The target was a putative gamma-glutamylcyclotransferase.

Target sequence: MQNNDADALVNLRPENLFIYGSLAPGCPNHHIVDHIQGEWQPGTVEGYLVPKGWGAAMGFPGIVVTGSTKPKEKVKGMMLSSSQLRDNWAMLDDFEGEQYERIIVPVKLESGHIVDAYIYQIKPSK

Starting nanobody, numbered sequentially along the chain: QVQLQESGGGLVQPGGSLRLSCAASGSISRFSSLGWYRQPPGKQREWVATIFKLGRIRYADSVKGRFAISRDNAKNTVYLQMNDLKPEDTAVYYCNAANPFETSWGQGTQVTVSS

Modelled complex:
């Protein structure tokens, strides 16, 4: 059982999720996150895109951010800022599945500001 | 591509029950989520219920305790048992099967709750 005072304070602060794939606004799976109220902002992260599973059938590759010295590229996406994300991480983890892991990355917003956000990356091999 | 077909909609009085079925043309086991959505007259589509591949179930607050989602992998079918129906449950109900790489929607089945 968590400390209720600390949990209440953390639960009032919005968290950030960077979405570069099918969950983004206007994309085929956006309905999965549509109930999460928050603010959407365009931005970029640094990583590289790889095809995954049969996922290339929809044109949505996965990103790799950590564990490689390969040249990274700018990956465009949308950042969701929401205080409701804390109630939705378990669902998002279930949706993304065992091929993905959630990590924190810097997101460069169109304003030039850099903000930390969670992202689902392809799990590193080995 | 998996095709989804809903059935079981109809006209029912308040307090009544309906069971919706969603038959898939192929295996539903590869999808990380199977869900029901609805579009009330003149409103945007809204989420109703989801069952995830590993068994987690989520419901919208408006249906919690009245609706039950289930699946039968052997029949490639998803169900929505709707009890204690209210006029505000009137909508076209859609089945959805999704994972990060693909999604399929059914064509919808009408549910009308009226006296």
């Amino acid at each position: 059982m968590q400390n209720n005072d600390a949990d209440a304070l953390v639960n009032l602060r919005p968290e950030n999720l960077f979405i570069y794939g099918s969950l983004a606004p206007g994309c085929p799976n956006h309905h999965i996150v549509d109930h999460i109220q928050g603010e959407w902002q365009p931005g970029t992260v640094e990583g590289y895109l790889v095809p995954k599973g049969w996922g290339a059938a929809m044109g949505f590759p996965g990103i790799v951010v950590t564990g490689s010295t390969k040249p990274k590229e700018k990956v465009k996406g949308m950042m969701l800022s929401s205080s409701q994300l804390r109630d939705n991480w378990a669902m998002l983890d279930d949706f993304e599945g065992e091929q993905y892991e959630r990590i924190i990355v810097p997101v460069k917003l169109e304003s030039g500001h850099i903000v930390d956000a969670y992202i689902y990356q392809i799990k590193p091999s080995k | 591509q998996v095709q989804l077909q809903e059935s079981g909609g109809g006209l029912v009085q308040p307090g009544g029950s309906l069971r919706l079925s969603c038959a898939a043309s192929g295996s539903i086991s590869r999808f990380s989520s199977l869900g029901w959505y609805r579009q009330p007259p003149g409103k945007q589509r809204e989420w109703v219920a989801t069952i995830f591949k590993l068994g987690r179930i989520r419901y919208a607050d408006s249906v919690k305790g009245r609706f039950a989602i289930s699946r039968d992998n052997a029949k490639n079918t998803v169900y929505l048992q709707m009890n204690d129906l209210k006029p505000e449950d009137t909508a076209v109900y859609y089945c959805n099967a999704a994972n990060p790489f693909e999604t399929s929607w059914g064509q919808g089945t009408q549910v009308t709750v009226s006296s």

All structures and effects on binding were computed, and none was measured in the lab.

Round 1 tried R30I, R56K and R58G in the binder. R56 had touched target A90 and formed a salt bridge with D94, R58 had grazed target D87, N88 and M91, and R30 had no stable partner. Affinity was estimated to be lower than that of the starting design. K56 rested against target M91 without the salt bridge, a plausible cost, though the replacements were not separated.

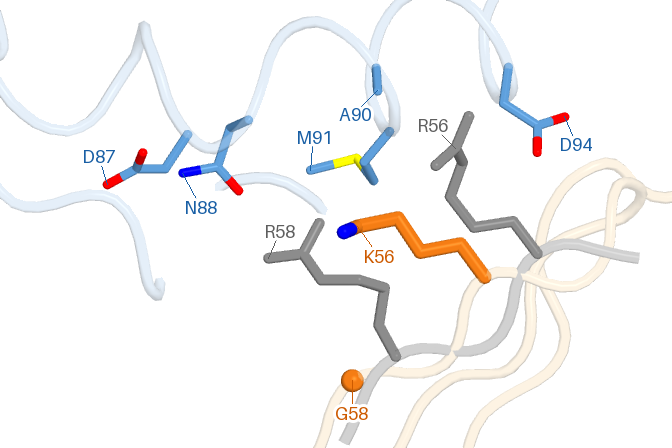
R56K and R58G near target D87, N88, A90, M91 and D94, with old side chains gray, new ones orange and target residues blue. Throughout, dashed lines are the polar contacts of just the one model drawn; some don't hold up in repeat predictions, and the text doesn't count them.

Round 2 combined R30Q, S32F and F101Y. Binder S32 had hydrogen-bonded to the backbone of target F95, while F101 lay against target K52, G55 and Y100. The predicted verdict was severe impairment, and no reliable pose emerged. Phenylalanine cannot make serine's side-chain hydrogen bond, which may have contributed.

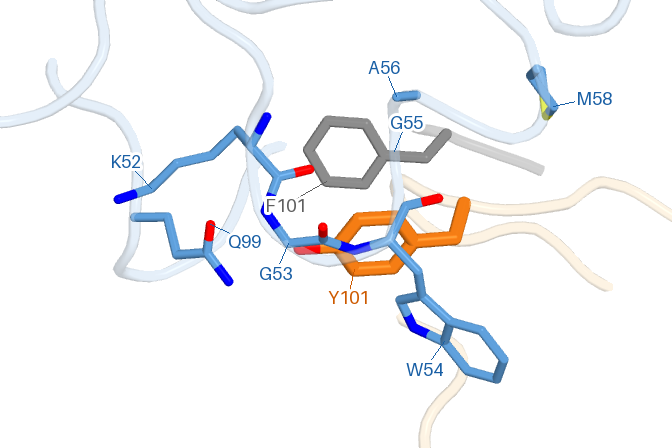
F101Y overlaid on the earlier pose, near target K52, W54 and G55.

Round 3 introduced R30I, P100K and T103H. Binder P100 had contacted target S22, F95 and E96, and T103 had met target P28 and N29. As I read the prediction, this was a large loss for binding. The complex could not be placed with confidence, perhaps because two CDR3 contact points changed at once.

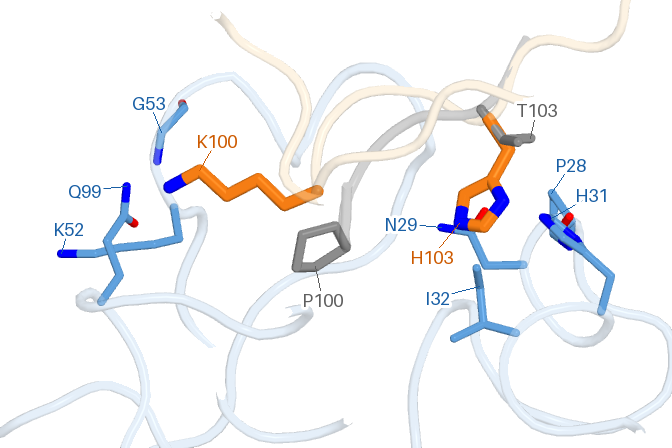
P100K and T103H overlaid on the earlier pose, near target P28, N29 and K52.

Round 4 tested R58M alone, replacing the CDR2 arginine that skimmed target D87, N88 and M91. Estimated affinity rose above that of the starting design, and the replacement was kept. Binder M58 and R56 both settled against target M91, suggesting that this nonpolar spot preferred a flexible, greasy neighbor at position 58.

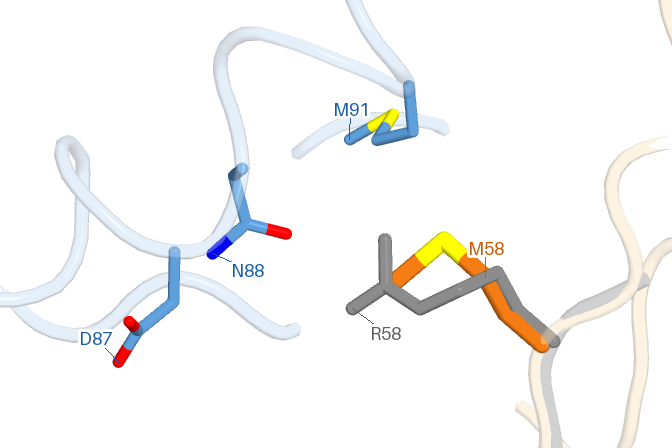
R58M beside target D87, N88 and M91.

Round 5 added F52Y, L54K and F101G. Binder F52 had covered target M91, D94 and F95, L54 had brushed target D94, and F101 had leaned on target K52 and Y100. The computed verdict was improvement, so all three were carried forward. K54 formed a salt bridge with target E98, and binder P100 reached target W54, while Y52 lost target F95 and G101 made only glancing contacts. The new charge pair may have helped, but no replacement could be credited alone.

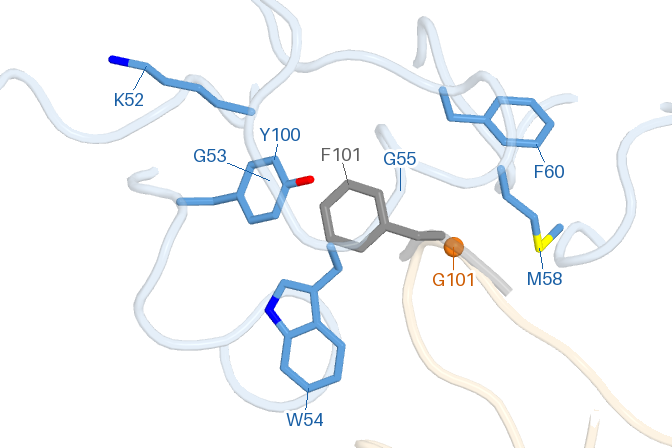
F101G near target K52, W54, G55, M58 and Y100.

Round 6 brought S32N, S33A and the reversion Y52F. Both CDR1 serines had touched target F95, S32 also met target W54, and Y52 lay on target M91 and D94. I read the result as a predicted gain, and this became the best design so far. N32 preserved the hydrogen bond to target F95's backbone, A33 and F52 both contacted that residue, and K54 added contact with target D94. A less polar setting for the target's ring was a possible explanation.

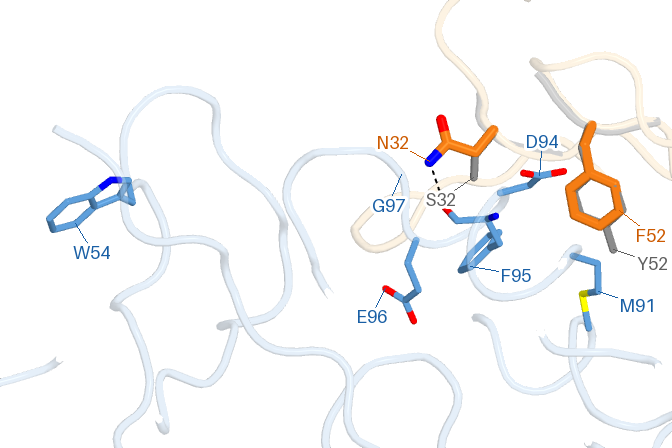
S32N and Y52F near target W54, M91, D94 and F95.

Round 7 tried N32L, K54R and P100K, at binder residues that had engaged target F95, target D94 and E98, and target S22, F95, E96 and Y100, respectively. Affinity was estimated to be far below that of the best design so far. R54 and K100 made salt bridges with target D94 and E96, but these apparently could not offset losing the hydrogen bond to target F95, the bridge to E98 or proline's rigidity.

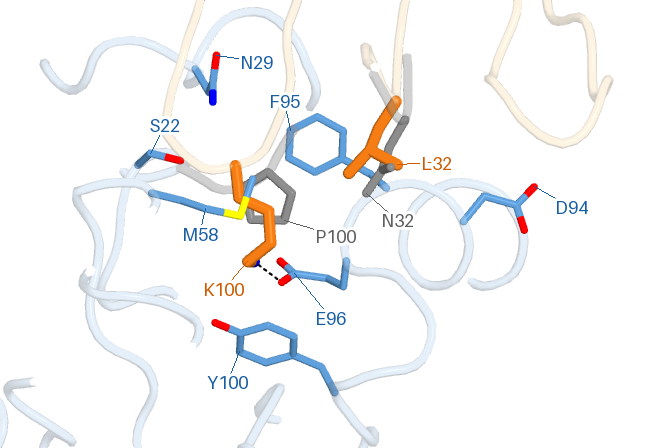
P100K and N32L near target S22, N29, F95 and E96.

Round 8 combined N32D, N99G and P100K. Binder N32 and P100 had flanked target F95, and N99's backbone had bonded to target N29. The modelled verdict was heavy impairment, with no trustworthy pose. Adding glycine while removing proline may have left CDR3 too floppy.

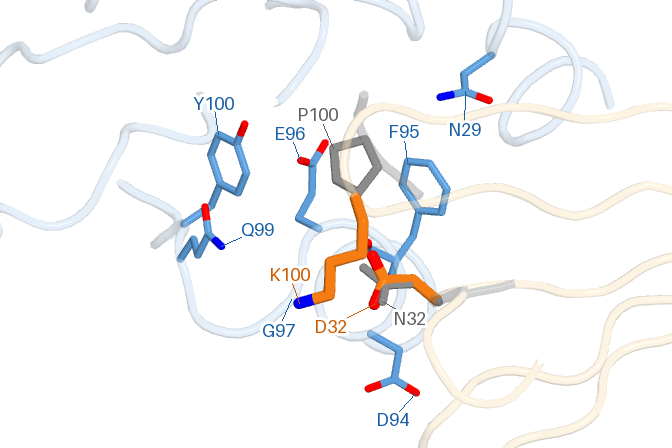
P100K and N32D overlaid on the earlier pose, near target D94, F95 and E96.

Round 9 made only N96D, where the binder's asparagine had nestled against target H31 and hydrogen-bonded to it. To my eye, the prediction showed a loss. D96 kept a hydrogen bond but not the snug fit, and new contacts from binder P100, G101 and T103 did not compensate. The site probably suited a neutral amide better than a charge.

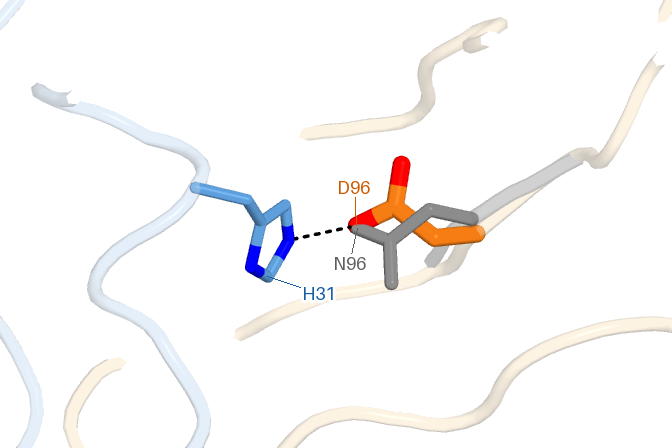
N96D beside target H31.

Round 10 introduced R56G, P100T and G101T. Binder R56 had paired with target D94, P100 had sat against target F95, E96 and Y100, and G101 had grazed target M58. Estimated affinity fell far short of the best design so far. No dependable pose was found, so blaming the missing arginine or proline remained a guess.

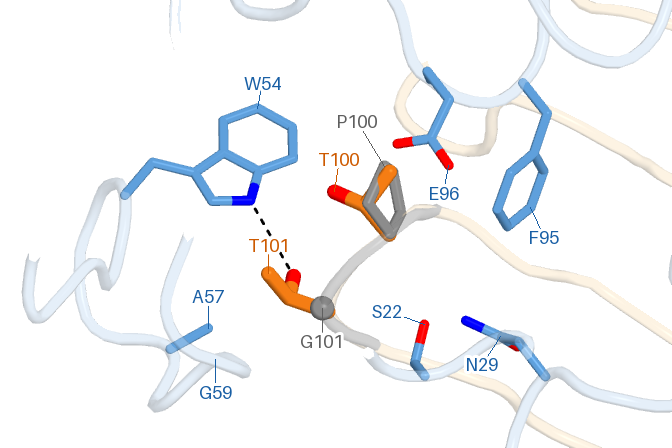
P100T and G101T near target S22, W54, F95 and E96.

Round 11 tested N32P, K54R and G101K, where the binder had bonded to target F95, paired with E98 and brushed M58. The predicted verdict was major impairment. K101 reached target W54 and A57, but the hydrogen bond and salt bridge vanished, and binder P100 slipped off target E96 and Y100. Those losses likely outweighed the additions.

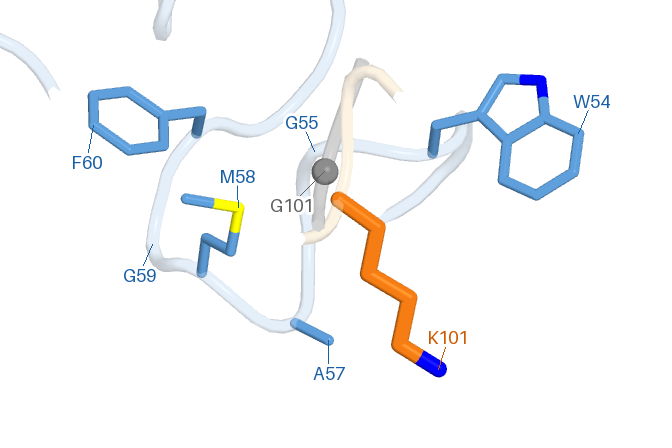
G101K near target W54, A57 and M58.

Round 12 brought F52N, E102S and T103M. Binder F52 had covered target M91, D94 and F95, E102 had skimmed target N29 and M58, and T103 had touched target P28 and hydrogen-bonded to N29. I took this as a large predicted loss. The pose was uncertain, though removing the aromatic ring or the threonine hydroxyl could have been responsible.

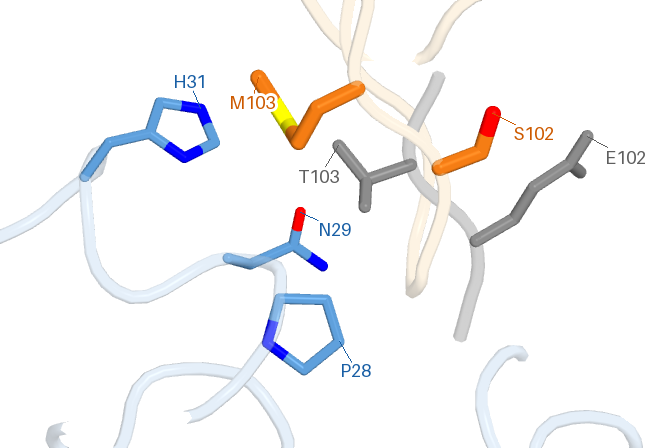
T103M and E102S near target P28, N29 and H31.

Round 13 combined F52I, K54R and P100H. Binder F52 and P100 had both pressed on target F95, while K54 paired with target E98. Affinity was estimated to be much lower than that of the best design so far. R54 retained the salt bridge and H100 hydrogen-bonded to target E96, but neither I52 nor H100 held target F95, which may have mattered more.

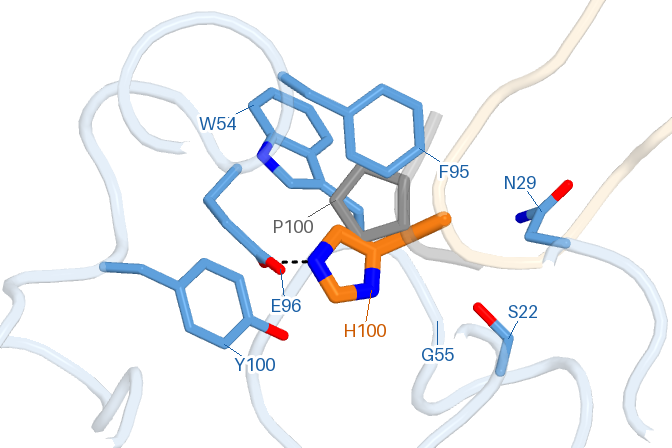
P100H near target S22, N29, W54, F95, E96 and Y100.

Round 14 tried K54Y, N96L and P100R, at binder residues whose partners had included target E98, H31 and F95, respectively. The computed verdict was severe impairment, without a credible pose. Tyrosine cannot supply lysine's charge, nor leucine asparagine's hydrogen bond, so there were several suspects besides the proline.

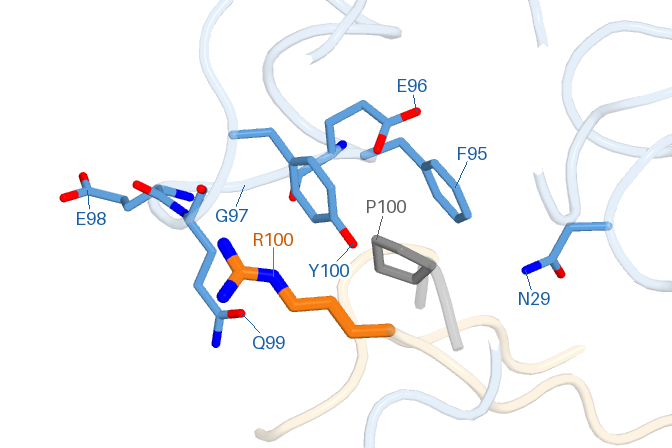
P100R overlaid on the earlier pose, near target F95, E96 and Y100.

Round 15 introduced N32H, F52Y and P100Y, all at binder positions touching target F95. As I saw it, predicted binding suffered greatly. H32 kept the hydrogen bond, but Y52 traded target M91 and D94 for I32, and binder Y100 lacked proline's contacts with target S22 and F95. Since F52Y had been tolerated in round 5, I suspected the proline replacement more.

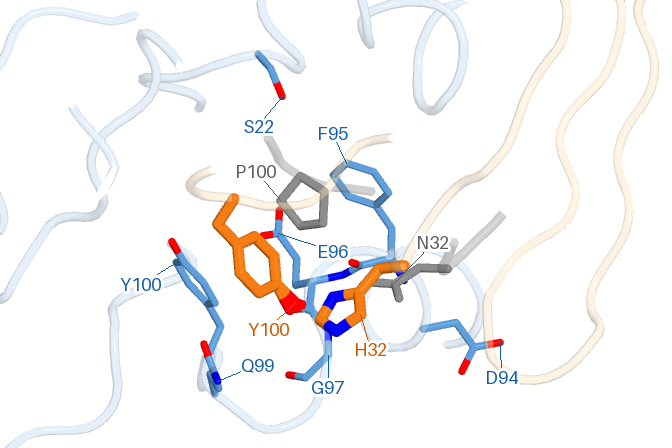
P100Y and N32H near target S22, F95, E96 and Y100.

Round 16 tested N96H alone, again changing the binder's hydrogen-bond partner for target H31. Estimated affinity dropped far below that of the best design so far. H96 lost target H31 and only grazed N29 and I32, suggesting that the bulkier ring did not fit where the amide had.

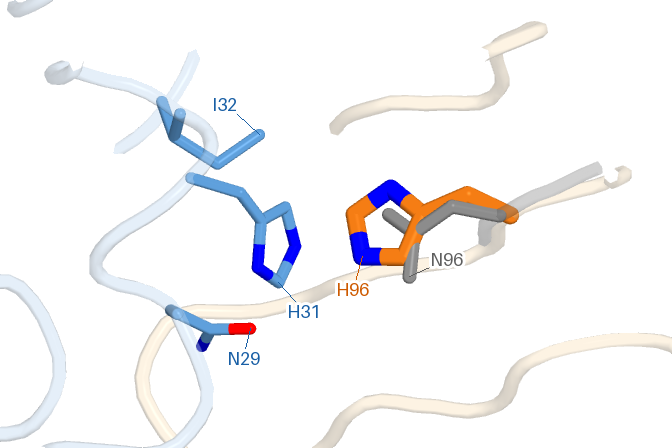
N96H near target N29, H31 and I32.

Round 17 made the single replacement F52E, removing the binder ring that lay across target M91, D94 and F95. The modelled verdict was drastic impairment, and no convincing pose remained. A carboxylate was probably a poor match for two nonpolar side chains and a neighboring acid.

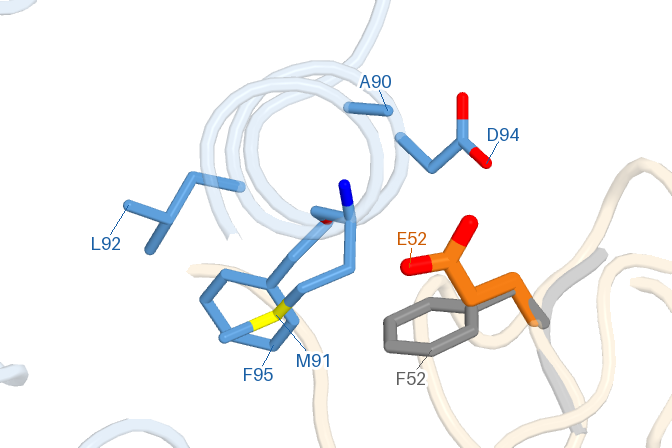
F52E overlaid on the earlier pose, near target M91, D94 and F95.

Round 18 combined F52V, R56V and G101L. Binder F52 had covered that same patch, R56 had touched target A90 and M91 and paired with D94, and G101 had brushed target M58. I read the prediction as a loss for binding. L101 gained contact with target W54, A57 and M58, but V52 missed target F95 and V56 could not form the salt bridge, which likely tipped the balance.

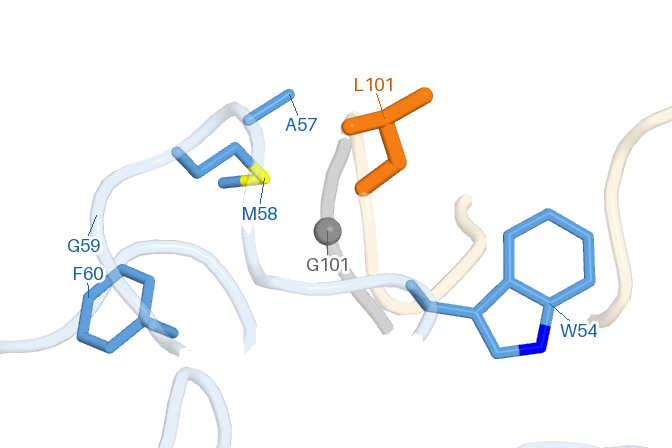
G101L near target W54, A57 and M58.

The best design overall came from round 6 and carried S32N, S33A, L54K, R58M and F101G. It was predicted to bind far better than the start, with a confidently modelled interface.

Final sequence: QVQLQESGGGLVQPGGSLRLSCAASGSISRFNALGWYRQPPGKQREWVATIFKKGRIMYADSVKGRFAISRDNAKNTVYLQMNDLKPEDTAVYYCNAANPGETSWGQGTQVTVSS

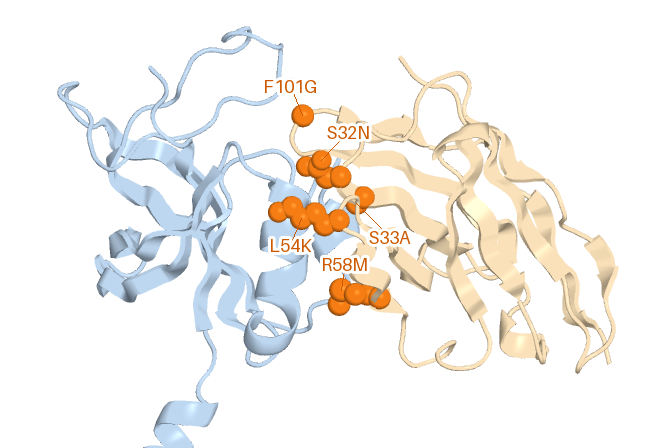
The final complex, with the target pale blue, the binder pale orange and side chains that differ from the start as orange spheres.

The predictions favored a binder that surrounded target M91 and F95 with nonpolar side chains, namely its own A33, F52, M58 and P100, while N32 hydrogen-bonded to the target backbone. They also favored positive charges facing target E98 and D94, supplied by binder K54 and R56. Target H31 was best served by a small neutral amide at binder position 96, alongside framework Y37 and W105, and target N29 by hydrogen bonds from binder N99 and T103. Glycine sufficed at binder position 101.

The clearest things to avoid, each tested alone, were an acid at binder position 52 and aspartate or histidine at 96. Every variant that replaced binder P100, R56 or T103 also fared worse, although always with other replacements present. Extra contacts elsewhere did not rescue predicted binding in variants that gave up the hold of the best design on target F95.